# Substitutions in a minibinder against glutathione peroxidase

The target was glutathione peroxidase from Rhodobacterales.

Target sequence: MKLKLMAAAVLTGFGAFAAPAARATEAAAPSFTFASIEGGVIDTAAYRGHPVLVVNTASLCGFTPQLEGLQALHKAWGPKGLIVLAVPSDDFKQELESGKEVSEFCTLTYGLTVPMTDITPVLGEGAHPFFKWLKETQGFVPRWNFNKVLLDGEGRVVATWGSMTKPESSAIRAAFEPLLPGA

Starting binder sequence: SEDEERFRELFRKHQGPDEDFLDRFLRNGDISEEEEETMDDVYPHMPEEMKRLYDKFKRKFRRR

Here is the predicted structure of the unmutated complex.
């Protein structure tokens, strides 16, 4: 969704019926559940009202310093309503073998405290439903590790960025800041 | 050039297929300060051949 379309105005014909406006894709976005790397479930329905920055990650990737940026966003903007969700994946073959190893690496090396899923497929027929939904509705498929997807408070896709865009970039901040509760 | 093709191959293999970045970097070094910072962070993780090519192109188009 590139953000371009929300409730399409049904403004043609307000008080007059020139033509109905149709926004066939304005239905509320679905929510998704992930296994948590700590055990249990992460349910994005719990994030309604908050922008969510979803990032597919990998522990052995050259972009791994971006984990510091994710943690920085979480600390600075979490109290203001930003949710940062890390989704580790081995689909680009740069992840550790188990969720336990991933959790230990991220905690010990980067002090990471963002919500984190268990190792999750993000590509192809076996991809998690969230990533299938991104492909079907937005044409978005992560091209590498550390791709970013910003959801608004209703779970709609607002923007995406590739690996070269750091989490703390001005472009990402400009995109989520207006979406914060109370903004 | 052969160096451009080799760098594209190495970059795609190790950092993913970011064609917009590759096209700008290899054409004339036209990358943002943020992109350069990202590459500085990635640099220690590059294979040695990729480091040599990156340094060559960076020197060709920008100081240091």
């Amino acid at each position: 969704m590139k953000l371009k379309l929300m409730a399409a105005a049904v403004l043609t014909g307000f008080g007059a019926f020139a033509a109905p406006a149709a926004r066939a894709t304005e239905a509320a976005a679905p929510s998704f559940t992930f296994a948590s790397i700590e055990g249990g479930v992460i349910d994005t329905a719990a994030y309604r009202g908050h922008p969510v920055l979803v990032v597919n990650t990998a522990s052995l990737c050259g972009f791994t310093p971006q984990l510091e940026g994710l943690q920085a966003l979480h600390k600075a903007w979490g109290p203001k309503g930003l949710i940062v969700l890390a989704v580790p994946s081995d689909d680009f073959k740069q992840e550790l073998e188990s969720g336990k190893e991933v959790s230990e690496f991220c905690t010990l090396t980067y002090g990471l405290t963002v919500p984190m899923t268990d190792i999750t497929p993000v590509l192809g027929e076996g991809a998690h439903p969230f990533f299938k939904w991104l492909k079907e509705t937005q044409g978005f498929v992560p091209r590498w590790n550390f791709n970013k997807v910003l959801l608004d408070g209703e779970g709609r896709v607002v923007a995406t960025w590739g690996s070269m865009t750091k989490p703390e970039s001005s472009a990402i901040r400009a995109a989520f800041e207006p979406l914060l509760p109370g903004a | 050039s052969e160096d451009e093709e080799r760098f594209r191959e190495l970059f795609r293999k190790h950092q993913g297929p970011d064609e917009d970045f590759l096209d700008r970097f290899l054409r004339n070094g036209d990358i943002s300060e943020e992109e350069e910072e990202t590459m500085d962070d990635v640099y220690p993780h590059m294979p040695e051949e990729m480091k040599r090519l990156y340094d060559k192109f960076k020197r060709k188009f920008r100081r240091r």

Every structure and binding outcome here came from computation, not from measurement.

## Glu34 to Ser

Binder Glu34, in helix 3, lay against target Ser169 and hydrogen-bonded to the backbone of target Ser170. Its substitution with Ser ranked lower, so the starting design remained the parent sequence. Ser34 bonded to the backbone of target Lys166 instead. Binder Phe11 gained contact with target Met164, while packing on target Gly62 and Pro65 was lost, suggesting that the shorter side chain let the helix shift.

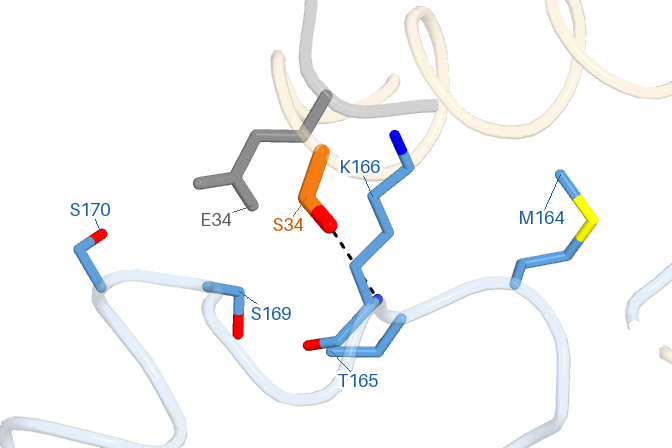
Glu34 to Ser, with the old side chain gray, the new one orange, and target Met164, Thr165, Lys166, Ser169 and Ser170 blue. The close-ups each come from a single predicted structure, whose polar contacts are dashed; a bond that most other predictions lack is treated as absent in the text.

## Glu34 to Lys

The same glutamate, beside target Ser169 and Ser170, was changed to Lys. This was predicted to be severely damaging, and the binder could not be placed reliably. A positive charge near target Lys166 may have been repulsive.

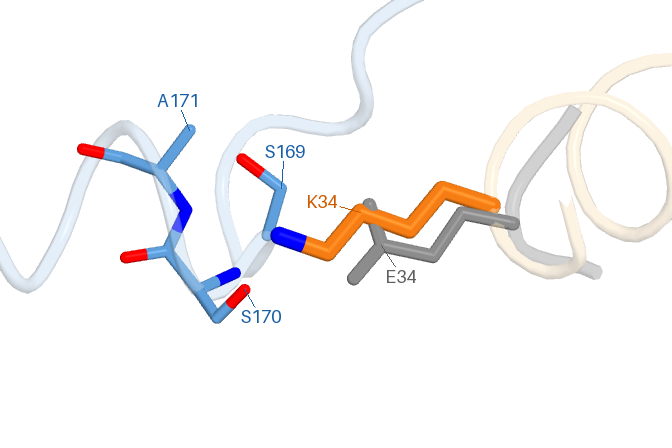
Glu34 to Lys, overlaid on the earlier pose, with target Ser169, Ser170 and Ala171.

## His14 to Leu

Leu replaced binder His14, a helix 1 residue that only grazed target Gln94 and Trp144. The variant ranked far lower, with no dependable binding geometry. The histidine's sparse contacts did not explain so large an effect.

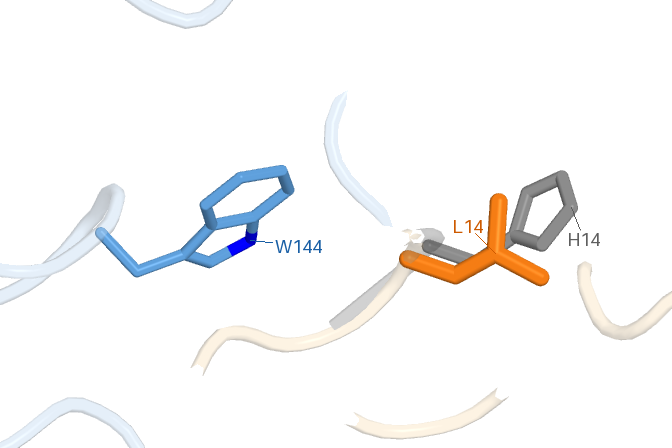
His14 to Leu, with target Trp144.

## Met39 to Ile

Binder Met39, which rested on target Met164 from helix 3, became Ile. The variant was predicted to bind worse. Ile39 kept that contact and binder Thr38 gained one with target Lys166, but binder His45 left target Gly62. The branched side chain may have fitted less easily than flexible methionine.

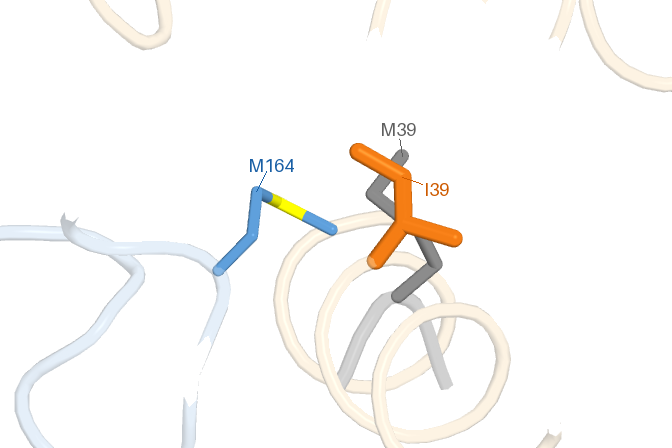
Met39 to Ile, with target Met164.

## Phe21 to Tyr

In helix 2, binder Phe21 also touched target Met164 and was changed to Tyr. The substitution was predicted to be advantageous and entered the parent sequence. Tyr21 preserved the packing of an aromatic ring against methionine, a generally favorable pairing. No hydrogen bond to the target appeared for its hydroxyl, leaving the gain unexplained.

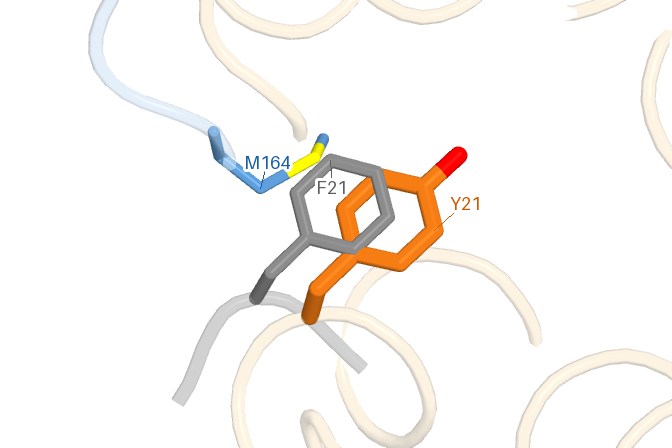
Phe21 to Tyr, with target Met164.

## Tyr21 to Arg and Thr38 to Asn

This step put Arg in place of binder Tyr21 and Asn in place of Thr38, in helix 3. Both old residues touched target Met164, and Thr38 also hydrogen-bonded to its backbone and contacted target Phe63. The pair was far inferior by the score and yielded no trustworthy complex. More polar side chains probably suited this hydrophobic patch poorly, though their effects could not be separated.

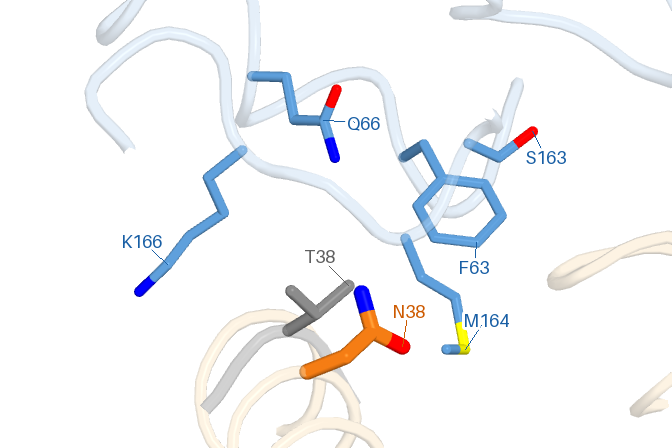
Thr38 to Asn, with target Phe63, Gln66, Ser163, Met164 and Lys166.

## Glu37 to Gln and Val42 to Gly

In helix 3, binder Glu37 formed a salt bridge with target Lys166, and binder Val42 lay against target Gly62 and Phe63. With Gln and Gly in their places, the design was expected to be a much weaker binder. Gln37 and Gly42 only brushed Lys166 and Gly62, respectively. Binder Asp41 and His45 also lost packing, although Phe11 reached target Met164. Lost charge, lost hydrophobic bulk and glycine's tendency to loosen helices could each have contributed.

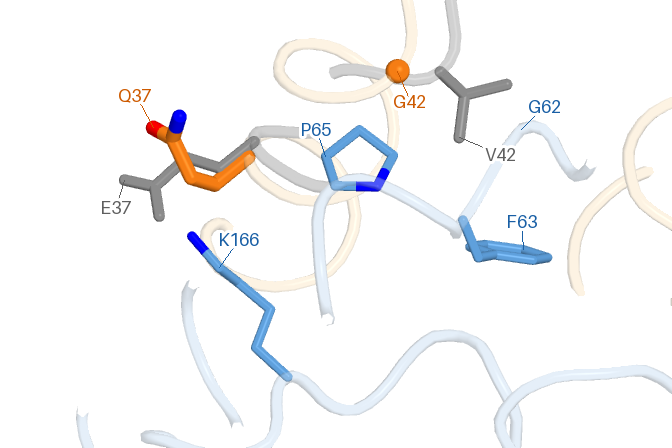
Glu37 to Gln and Val42 to Gly, with target Gly62, Phe63, Pro65 and Lys166.

## Glu34 to Ile

Binder Glu34, which in the current parent sequence hydrogen-bonded to the backbone of target Lys166, became Ile. The variant ranked far lower. Ile34 scarcely reached target Met164 and Thr165, and binder Glu37 lost its salt bridge, while Phe11 gained contact with target Met164. A nonpolar side chain could not supply the hydrogen bond, which may have held this part of the helix in position.

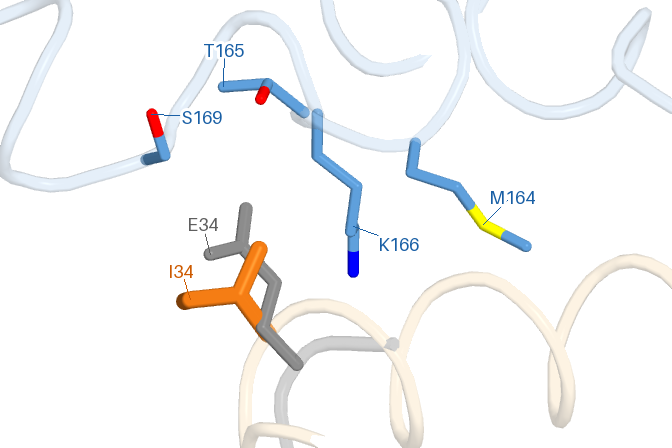
Glu34 to Ile, with target Met164, Thr165, Lys166 and Ser169.

## Glu37 to Leu

Leu replaced binder Glu37, the salt-bridge partner of target Lys166. This design was predicted to bind much worse. Leu37 contacted target Phe63, Gln66 and Lys166 and made a backbone-to-backbone hydrogen bond with target Met164. Binder Glu33 and Glu35 gained hydrogen bonds too, but Glu35 left target Met164, and binder Thr38 lost both its Phe63 contact and its bond to Met164. The new contacts apparently reflected a shifted pose that did not compensate for these losses or for the salt bridge.

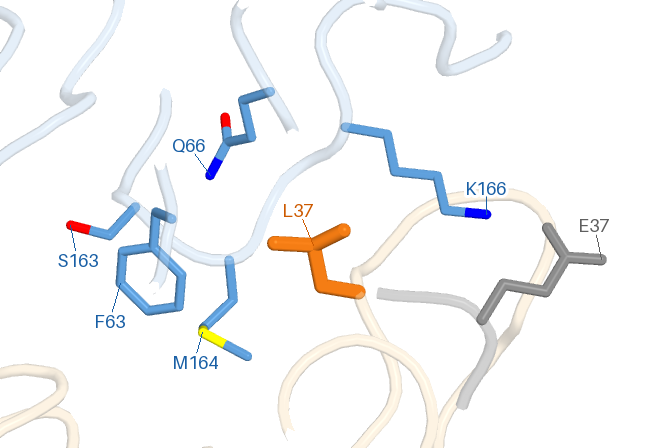
Glu37 to Leu, with the old binder overlaid on the new pose beside target Phe63, Gln66, Ser163, Met164 and Lys166.

## Glu34 to Thr

Binder Glu34, bonded to the backbone of target Lys166, was next changed to Thr. The substitution was predicted to be highly damaging. Thr34 made only marginal contact with target Met164. The binder also lost the Glu37 salt bridge, the His14 backbone bond to target Gln94 and the His45 contact with target Gly62. As with Ser, a short polar side chain seemed a poor substitute for glutamate's reach and charge.

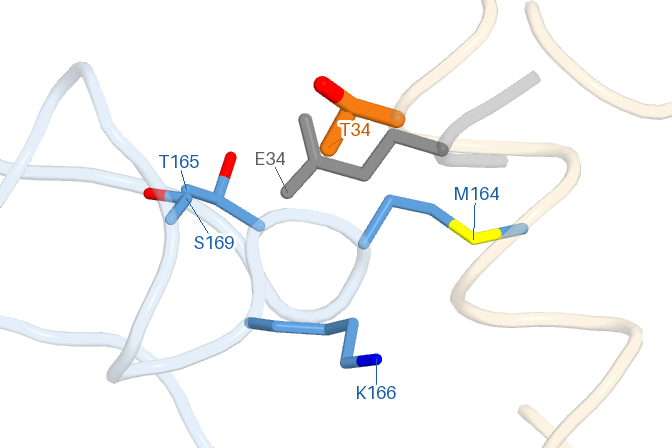
Glu34 to Thr, with target Met164, Thr165, Lys166 and Ser169.

## Glu35 to Leu

Binder Glu35, lying against target Met164 in helix 3, became Leu. By the score, the result was far inferior. Leu35 still touched Met164, but the bridge between binder Glu37 and target Lys166 disappeared. That indirect loss may have outweighed any benefit from a more hydrophobic contact.

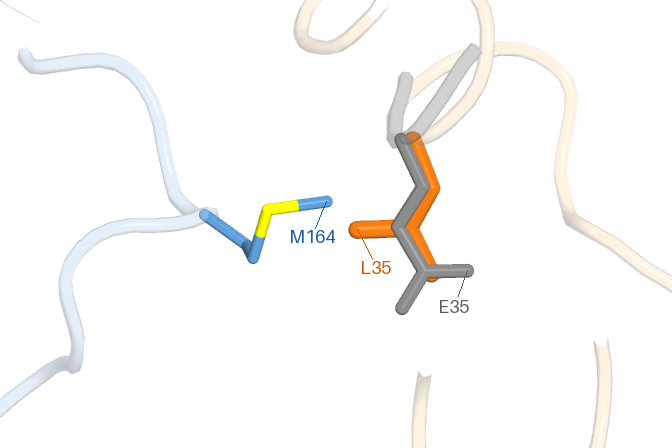
Glu35 to Leu, with target Met164.

## Glu34 to Ile and Glu35 to Gln

Binder Glu34 and Glu35, which contacted target Lys166 and Met164 respectively, became Ile and Gln. The variant ranked far lower, and its placement was uncertain. Removing two negative charges near Lys166 was a plausible cause, but Ile34 alone had already been very costly, so the role of Gln35 was unclear.

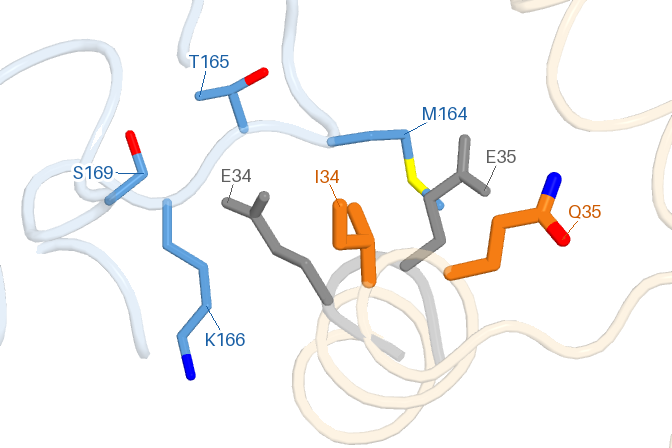
Glu34 to Ile and Glu35 to Gln, overlaid on the earlier pose, with target Met164, Thr165, Lys166 and Ser169.

## Pro17 to Asp

Asp replaced binder Pro17, which lightly touched target Arg143 and Trp144 from the loop after helix 1. Binding was predicted to be much worse, even though the Asp17 backbone hydrogen-bonded to Arg143. Proline's rigidity may have mattered more to the loop than the added bond.

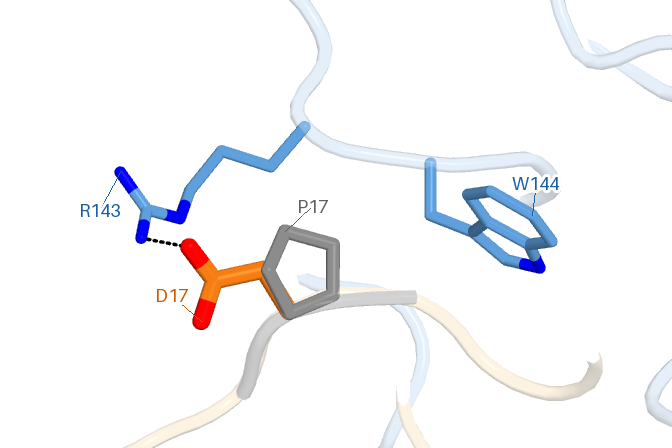
Pro17 to Asp, with target Arg143 and Trp144.

## Thr38 to Glu and Asp41 to Asn

In helix 3, binder Thr38 sat on target Phe63 and Met164, and binder Asp41 on target Pro65. Changing them to Glu and Asn was predicted to be severely damaging, and no reliable pose emerged. A charge on the hydrophobic patch and the loss of an acid near target Lys166 were both possible causes, but neither was tested alone.

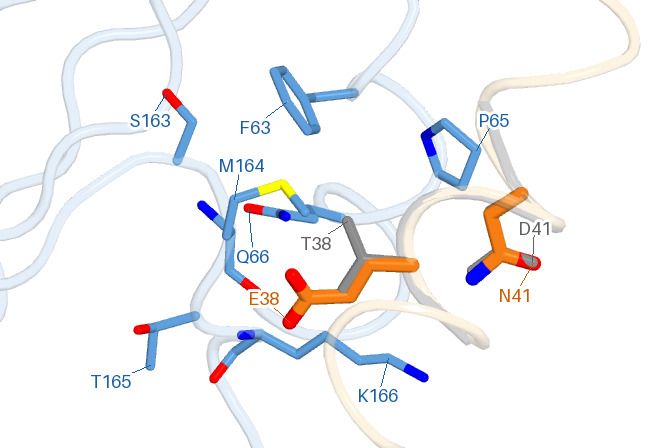
Thr38 to Glu and Asp41 to Asn, overlaid on the earlier pose, with target residues including Phe63, Pro65, Met164 and Lys166.

## Gln15 to Tyr and Val42 to Thr

Binder Gln15, in helix 1, became Tyr, and Val42 became Thr. Both had touched target Phe63, and Val42 also target Gly62. The variant ranked higher and became the parent sequence.

Tyr15 covered target Gly62 and Phe63, with a hydrogen bond from its backbone to target Trp144, while Thr42 lay against target Gly62 and Pro65. Binder Phe11 reached target Met164, the backbone of binder Lys13 took over the bond to target Gln94 from His14, and the His14 backbone bonded to that of Gly62. Binder Asp41 and His45 lost packing. An aromatic ring beside Phe63 plausibly helped, but neither substitution could be credited alone.

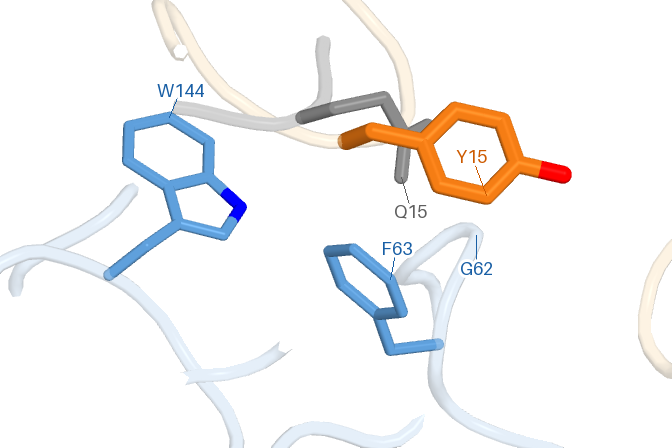
Gln15 to Tyr, with target Gly62, Phe63 and Trp144.

## Gly16 to Met

Binder Gly16, a loop residue in faint contact with target Trp144, was changed to Met. The design was expected to be a stronger binder, and the substitution was kept. Met16 nestled against target Phe63, Trp144, Ser163 and Met164. The backbone of binder Tyr15 gained a bond to target Gln94, while binder Phe11 left Met164. The flexible, nonpolar side chain probably filled a hydrophobic space that glycine had left empty.

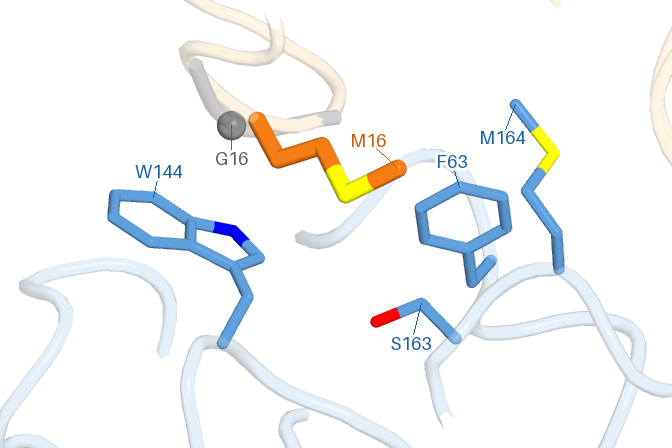
Gly16 to Met, with target Phe63, Trp144, Ser163 and Met164.

## Gln15 to Tyr, Gly16 to Met, Phe21 to Tyr and Val42 to Thr combined

The best design carried these four substitutions, ranked far higher than the start and had a confidently predicted interface.

Final binder sequence: SEDEERFRELFRKHYMPDEDYLDRFLRNGDISEEEEETMDDTYPHMPEEMKRLYDKFKRKFRRR

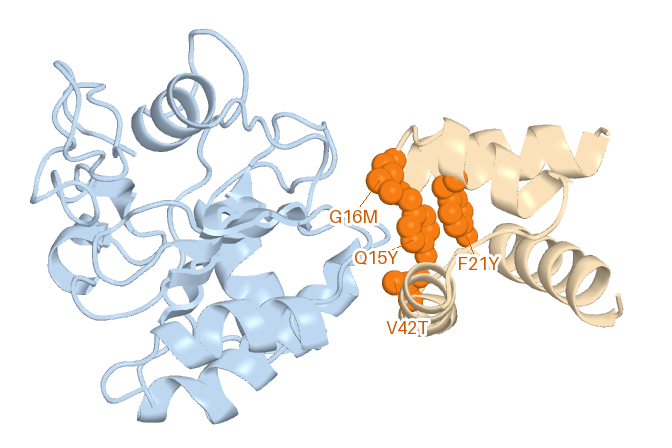
The final complex, with the target pale blue, the binder pale orange and the substituted side chains as orange spheres.

The predictions favored covering target Phe63, Trp144 and Met164 with aromatic or flexible nonpolar side chains: binder Met16, Tyr21 and Met39, plus Tyr15, which was tested only with Thr42. They also favored keeping binder His14, Pro17 and Thr38, the last a small residue able both to pack and to hydrogen-bond to the target backbone. Around target Lys166 they preferred an acidic helix face, with binder Glu37 and Asp41 forming salt bridges, Glu34 bonding to target Thr165 and Glu35 touching target Met164.

They disfavored hydrophobic replacements for those glutamates, a short or positive side chain at binder position 34, and the paired changes that put charge on the hydrophobic patch or glycine in helix 3.